# Nanobody substitutions against a BON domain-containing protein

The target is a BON domain-containing protein from a Bryobacteraceae bacterium.

Target sequence: MRSLTVLLLGAALSTGVAAQSSDDGRITDEVRRRLAGDPDVKCGACEVDTVNGIVTIRGTVDKEKFRAKAEKLAKKVKGVKGITNELKVKNPL

Starting nanobody, numbered sequentially rather than by an antibody scheme: QVQLVESGGGLAKPGGSLRLSCVATGTISRNPDMGWYRQAPGKDRELVAEISPEGDTEYADSVKGRFTISRDDAKNAVYLQMSDLKSEDTAVYYCNISSPGRIPYTTVTILYWGQGTRVTVSS

Modelled complex:
């Protein structure tokens, strides 16, 4: 006896970006931490995305050597298979 | 397909020496960075040494003065001469090659890793 309990479901929001793997999420988090915590790169506002181990970094740094350093920091994270470095260098005036 | 073949690991006594070699097979674009990382049991992977295409080197503080990295571009090889070995150098050592990708209109760096070679330093 009993009963129904129908709990329904609303409209599912089924459109979304394809989910990244759990390794991609860890990689993104670790890369962000290293970029934000580095006294030269200081890239707390940089965007970091990881898809299948390929890390993309976007944002602005003060010097080309810091752009290169950001790539080295990301490389240290286990599971990184490649890096697309889209950081731009701010011109000093 | 690029494959990295590491060799030269093994057992050493404290104060001893080993020379690690890593040779890449397959096609790598020009001007890669090459390096060595290590991972001891229960610890994170750490940089040991890296060498740029121009020959600039970087070393972890713990190995400065004891380890020397070199490269042979004709062979696509990177070497690590390890001297004055200590028990703290016990780890699996991994070769790394960081190569610019060949994707139109996009700058990308592709990372290649070896399978690792074990170095054990024990009295």
């Amino acid at each position: 006896m009993r009963s129904l309990t129908v709990l329904l479901l609303g409209a599912a929001l089924s459109t979304g970006v394809a989910a990244q793997s759990s390794d991609d999420g860890r990689i993104t988090d670790e890369v962000r931490r290293r970029l934000a915590g580095d006294p030269d790169v200081k890239c707390g506002a940089c965007e970091v995305d990881t898809v299948n181990g390929i890390v993309t970094i976007r944002g602005t740094v003060d010097k080309e050597k810091f752009r290169a350093k950001a790539e080295k920091l990301a490389k240290k994270v286990k599971g990184v298979k490649g890096i697309t470095n889209e950081l731009k260098v701010k011109n000093p005036l | 397909q690029v494959q990295l073949v590491e060799s030269g690991g093994g057992l050493a006594k404290p104060g001893g020496s080993l020379r690690l070699s890593c040779v890449a097979t397959g096609t790598i674009s020009r001007n890669p960075d090459m390096g060595w990382y290590r991972q001891a049991p229960g610890k994170d992977r750490e940089l040991v040494a890296e060498i740029s295409p121009e020959g600039d080197t970087e070393y972890a503080d713990s190995v400065k003065g004891r380890f020397t990295i070199s490269r042979d571009d004709a062979k696509n090889a990177v070497y690590l001469q390890m001297s004055d070995l200590k028990s703290e150098d016990t780890a699996v050592y991994y070769c790394n090659i960081s190569s610019p990708g060949r994707i139109p209109y996009t700058t990308v760096t592709i990372l290649y890793w070896g399978q690792g070679t074990r170095v054990t330093v024990s009295s």

All the complexes here are modeled, and every binding outcome is a prediction drawn from them, not a measurement.

## Side chains in CDR3 and CDR2

The interaction between the target and the V108I variant is predicted to be essentially unaffected. Isoleucine adds a methylene to a branched CDR3 side chain. Neither version docks in a reliable orientation, so there are no contacts to compare, and the starting sequence remains the working design.

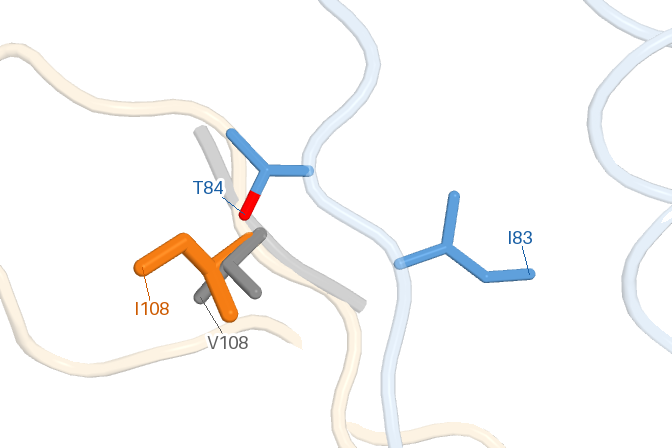
V108I near the target's Ile83 and Thr84, with the old side chain in gray, the new one in orange and target residues in blue. The close-ups each come from a single predicted structure, whose polar contacts are dashed; the text goes by what most predictions agree on, which may be fewer bonds.

The S98V mutant should bind less avidly than the working design. Valine replaces a CDR3 hydroxyl with hydrocarbon that cannot hydrogen bond. That might matter, but both placements are too uncertain to show it. Ser98 stays.

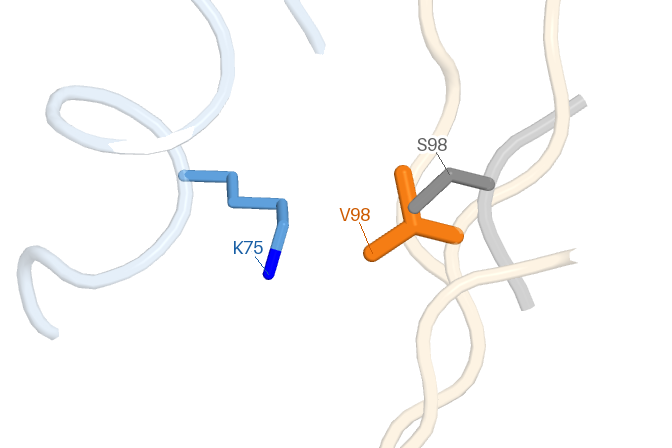
S98V beside the target's Lys75.

Introduced into this binder, E50L is a predicted setback for binding. It trades a negative charge in CDR2 for a hydrophobic group. With docking still unresolved, no contact explains the drop, and Glu50 is kept.

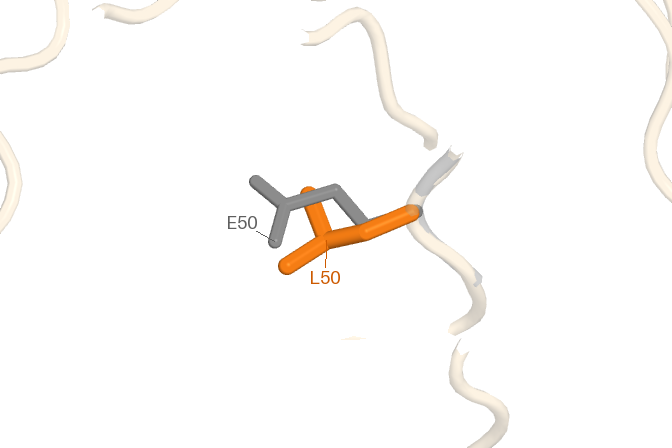
E50L, with the old binder overlaid on the new pose and no target residue near enough to draw.

With E58D, the modeled interaction is about the same. Aspartate keeps this CDR2 charge on a shorter arm, and the nanobody still has no dependable position on the target. The substitution is not adopted.

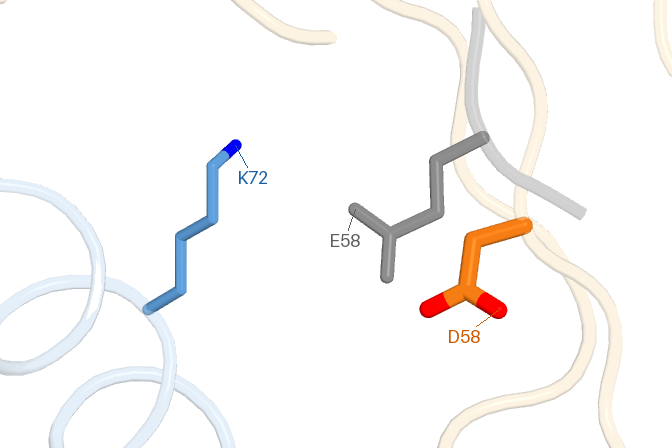
E58D near the target's Lys72.

The E58Q+T109S mutant is expected to bind less avidly than the working design. It neutralizes the CDR2 acid and removes a methyl group in CDR3. Neither complex is trustworthy enough to assign blame, and both substitutions are dropped.

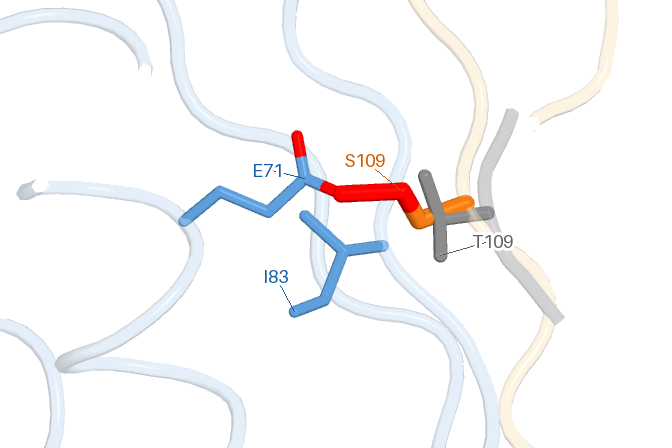
T109S alongside the target's Glu71 and Ile83.

I110F is a predicted improvement for binding. A well-defined complex now appears, with the CDR3 phenylalanine resting against the target's Ile54. This substitution comes alone, so it earns the credit. The broad, nonpolar ring probably covers that hydrophobic side chain better than isoleucine can. I110F becomes the working design.

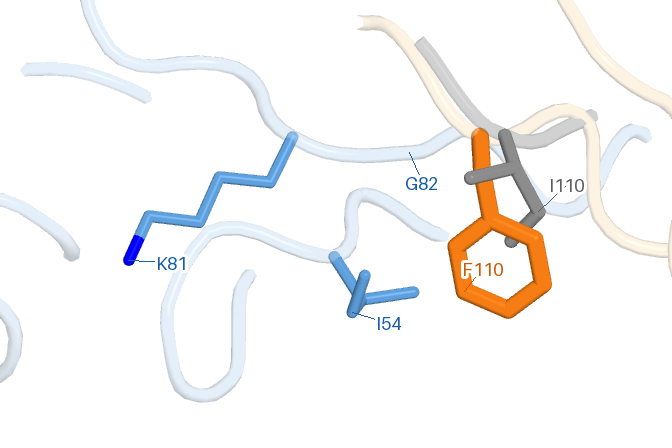
I110F with the target's Ile54, Lys81 and Gly82.

## Around the target's helical lysines

The predicted interaction suffers badly in the E58D+S98R variant. In the working design, the binder's Glu58 forms a salt bridge with the target's Lys72, and Ser98 hydrogen bonds to the target's Lys75. The mutant no longer docks convincingly. Arginine would put positive charge beside a lysine, while aspartate may be too short for the salt bridge. E58D looked harmless earlier, but that was before a defined interface existed, so it cannot be cleared. Neither is kept.

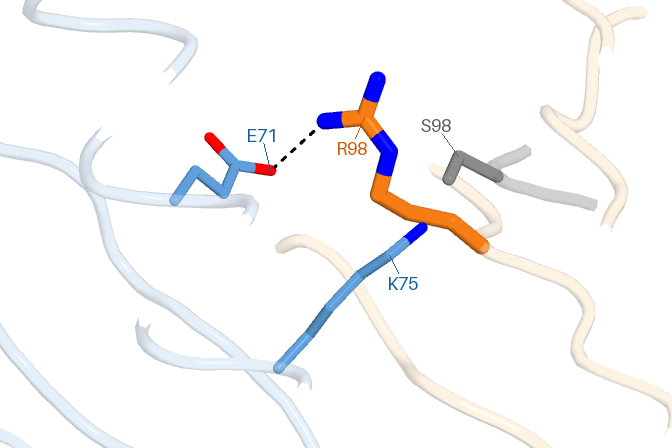
S98R near the target's Glu71 and Lys75.

The S98D+L111A mutant should bind far more avidly than the working design. Where serine offered a hydrogen bond, Asp98 lies against the target's Lys75 and forms a salt bridge with it, a natural pairing of opposite charges. Ala111 gives up leucine's contacts with the target's Val80, Lys81 and Ile83 side of the site, yet still touches Lys75 and keeps the backbone-to-backbone hydrogen bond to Lys81.

Elsewhere, the binder's Tyr37 gains contact with the target's Lys76, and Thr107 gains a backbone hydrogen bond to the target's Thr84. The binder's Glu50 loses its salt bridge to Lys75. A better-placed acid and a smaller side chain may let the surfaces settle together, though their contributions cannot be separated. Both enter the working design.

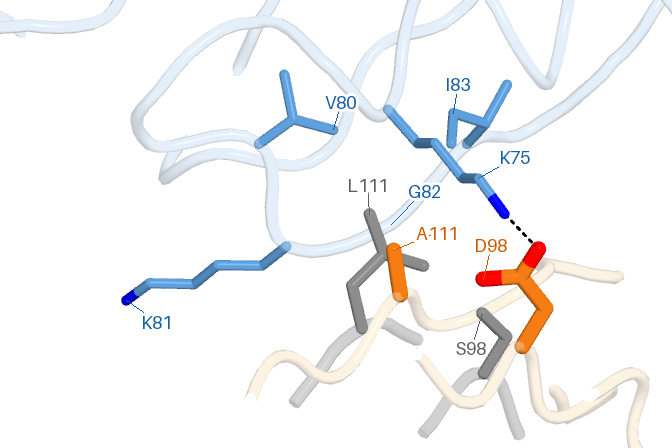
S98D+L111A with the target's Lys75 and its stretch from Val80 to Ile83.

## CDR3 along the target's strands

Introduced alone, F110N is a major predicted setback. Phe110 had been leaning on the target's Ile54, and with asparagine the docking becomes unreliable. A small polar amide is presumably a poor substitute for a ring on this hydrophobic spot. Phenylalanine stays.

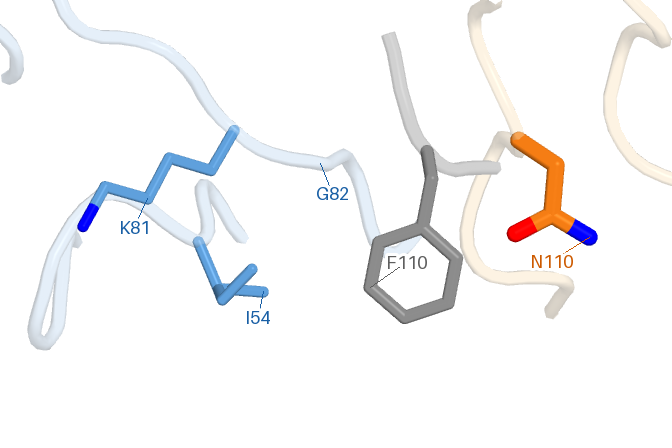
F110N facing the target's Ile54, Lys81 and Gly82.

Modeled binding suffers heavily with N96E+F110L. The binder's Asn96 had hydrogen bonded to the target's Lys75 while Phe110 covered Ile54, and now no credible complex forms. Leucine is hydrophobic but lacks the ring's breadth. Glutamate might seem to suit a lysine, but it is longer and could crowd the binder's Asp98. Either may be responsible, and the pair is discarded.

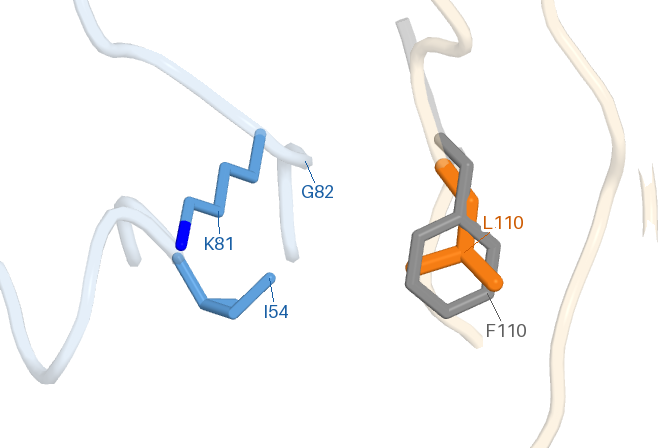
F110L near the target's Ile54, Lys81 and Gly82.

The P104G+T107P mutant is expected to bind more avidly than the working design. Binder position 104 has no lasting target contact as either proline or glycine. Pro107 keeps threonine's backbone hydrogen bond to the target's Thr84, which proline can do through its carbonyl, and the binder's Ile103 now reaches the target's Ile54. The likely explanation is loop shape: glycine frees one point of CDR3 while proline stiffens another. Both are carried forward, with no way to credit just one.

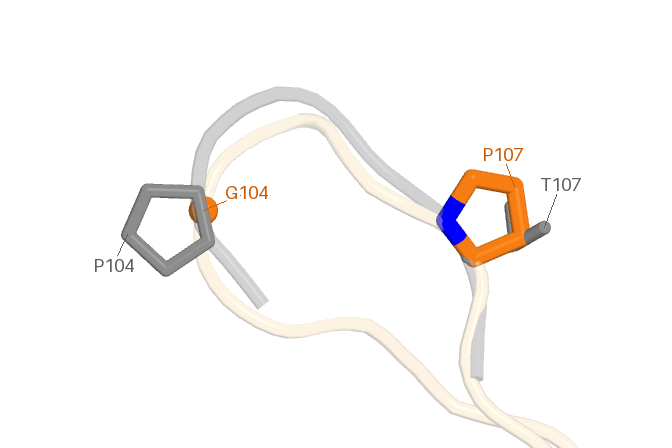
P104G+T107P, with no target residue close enough to be shown.

T109F+F110H is a large setback for predicted binding. The binder's Thr109 had hydrogen bonded to the target's Glu71 and paired backbones with Ile83, next to the contact between Phe110 and the target's Ile54. The mutant has no reliable placement. Phenylalanine at 109 adds bulk and removes the hydroxyl, while histidine at 110 is a smaller, more polar ring. Both are plausible causes, and neither is retained.

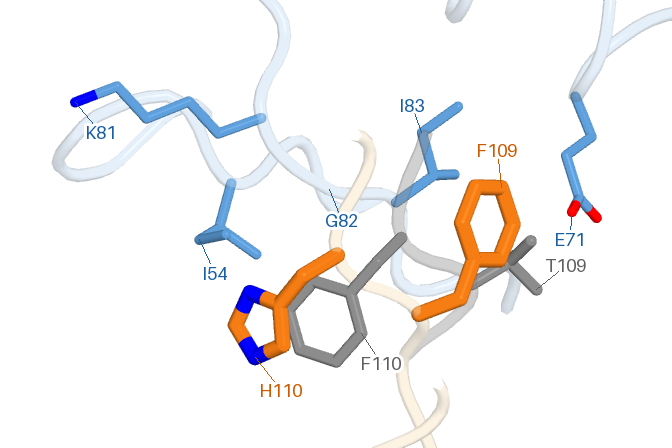
T109F+F110H among the target's Ile54, Glu71 and Lys81 to Ile83.

The computed interaction also suffers greatly with N96S+T106N. Ser96 still hydrogen bonds to the target's Lys75, as asparagine did, but Asn106 loses threonine's contact with the target's Thr84. Hydrogen bonds from the binder's Tyr37 to Lys75 and from its Pro107 backbone to Thr84 disappear too. Threonine's branched shape may help seat the loop, although the shorter residue at 96 could also disturb its neighbors. The working design stands.

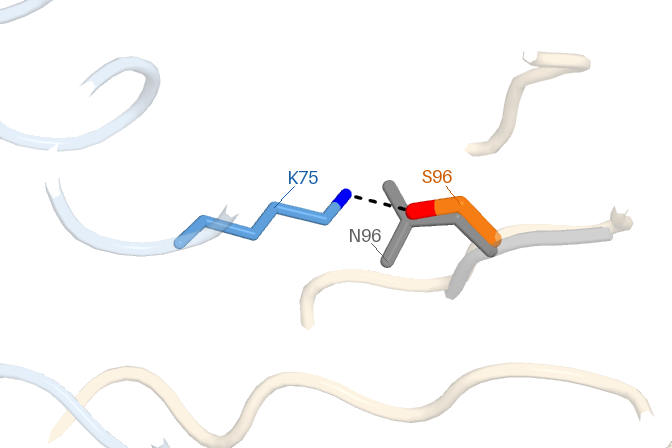
N96S beside the target's Lys75.

## CDR2, CDR3 and the framework contacts

The E50Y+I103M mutant should bind much less avidly than the working design. By this stage the binder's Glu50 forms a salt bridge with the target's Lys72, and tyrosine merely lies against that lysine. Met103 touches the target's Ile54, as isoleucine did. The framework loses Asp44's salt bridge to the target's Arg34 and Arg45's backbone hydrogen bond to the target's Lys76, and the bond from Pro107 to Thr84 also goes. Removing the charge is a reasonable suspect, consistent with E50L, but methionine may share the blame. Both are rejected.

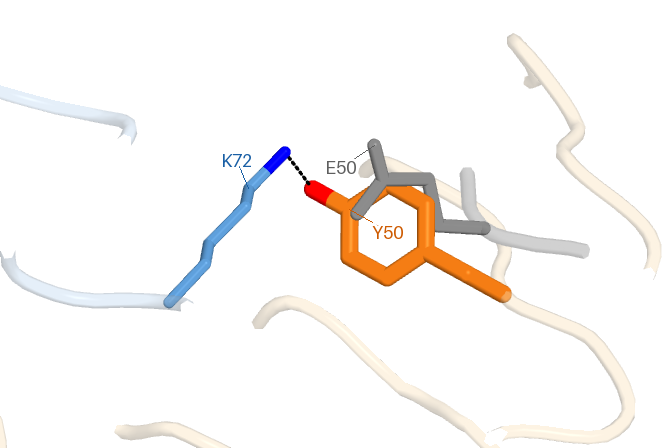
E50Y next to the target's Lys72.

V108M+A111L is a severe predicted setback. Met108 keeps valine's contacts with the target's Ile54 and Gly82 and adds Thr84. Leu111 regains its contacts with the target's Val80, Lys81 and Ile83, while still touching Lys75 and pairing backbones with Lys81. However, the binder loses the backbone hydrogen bonds from Arg45 to the target's Lys76 and from Pro107 to its Thr84. The extra bulk may prop the surfaces apart, so more local contact need not mean a better fit. Val108 and Ala111 stay.

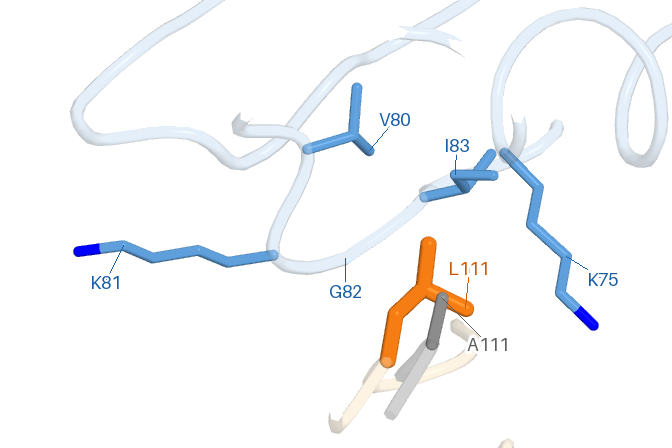
A111L with the target's Lys75 and Val80 through Ile83.

The predicted interaction with the N96M+A111E variant suffers sharply. The binder's Asn96 and Ala111 both met the target's Lys75, and Ala111 paired backbones with Lys81, but the mutant's placement is uncertain. Methionine cannot reproduce the amide's hydrogen bond, and glutamate may be too large and polar for the alanine site, even with lysines nearby. Neither is adopted.

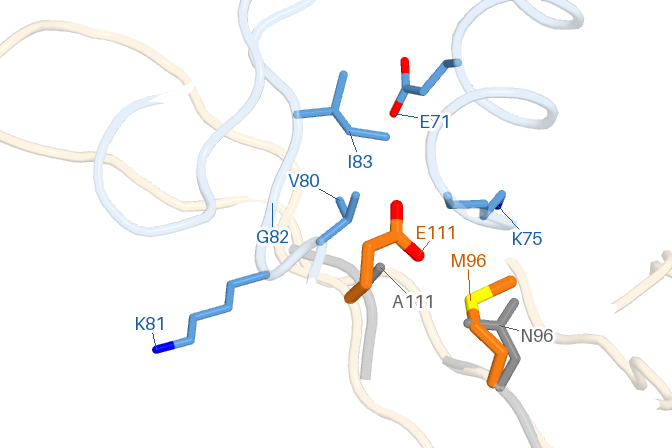
N96M+A111E near the target's Glu71, Lys75 and Val80 through Ile83.

The F110I+A111K mutant should bind far less avidly than the working design. It has no dependable docking mode, where Phe110 and Ala111 had held contacts with the target's Ile54, Lys75 and Lys81. Isoleucine undoes the substitution that first defined the complex, and lysine brings a long, positive side chain toward the target's own lysines. Either could be enough, and both are dropped.

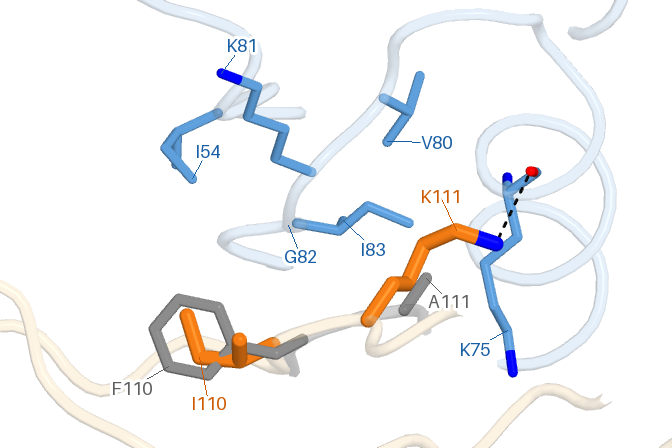
F110I+A111K with the target's Ile54, Lys75 and Val80 through Ile83.

R30K+A111G is a large setback for modeled binding. The nanobody adopts a different orientation, and Gly111 holds no lasting contact, losing alanine's touch on the target's Lys75 and its backbone bond to Lys81. CDR1 position 30 stays out of steady contact as either arginine or lysine. That points tentatively to glycine, which removes the methyl group and loosens the backbone. The pair is not kept.

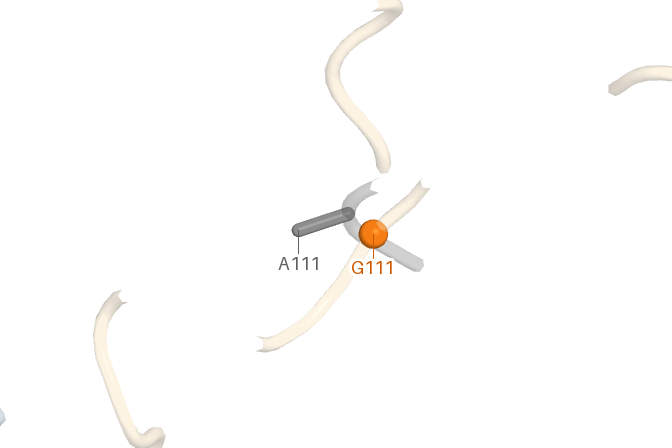
A111G, with the old binder superimposed on the new pose and no target residue within drawing range.

## What the target wants from a binder

The best design carries S98D+P104G+T107P+I110F+L111A. It is predicted to bind far better than the starting nanobody, through a confidently modeled interface.

Final sequence: QVQLVESGGGLAKPGGSLRLSCVATGTISRNPDMGWYRQAPGKDRELVAEISPEGDTEYADSVKGRFTISRDDAKNAVYLQMSDLKSEDTAVYYCNIDSPGRIGYTPVTFAYWGQGTRVTVSS

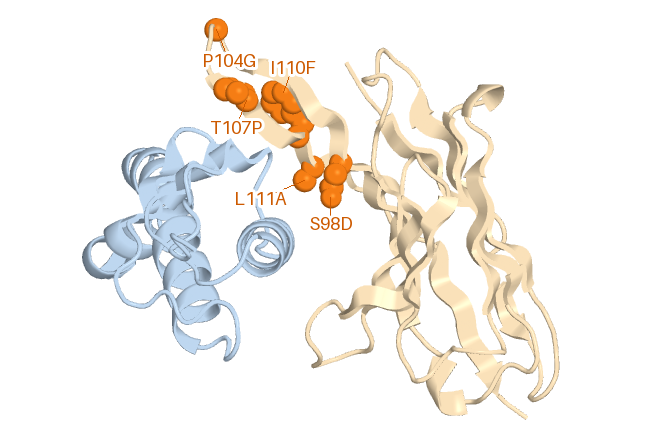
The whole final complex, with the target in pale blue, the binder in pale orange and side chains that differ from the start as orange spheres.

The predictions favor a CDR3 that runs along the target's strand from Lys81 to Thr84, held by backbone hydrogen bonds from binder residues 107, 109 and 111. Phenylalanine at 110 has the clearest support, covering the target's Ile54 together with the binder's Ile103 and Val108. Threonine suits 106, against the target's Thr84, and 109, where it hydrogen bonds to the target's Glu71. Gly104 with Pro107 appears to give the loop a useful shape.

On the helical side, the models favor acidic and hydrogen-bonding partners for the target's positive charges. Its Lys75 is central, met by the binder's Asp98, Asn96, Tyr37, Ala111 and Trp113. The binder's Glu50 pairs with the target's Lys72 and Asp44 with its Arg34, while Tyr37 and the Arg45 backbone engage its Lys76.

The predictions argue against smaller or polar residues at binder position 110, valine or arginine at 98, and removing the acid at 50. Alanine seems the best fit tried at 111, with both glycine and larger residues appearing in poorer designs. Apart from I110F, F110N, S98V and E50L, these preferences rest on paired substitutions and are correspondingly tentative.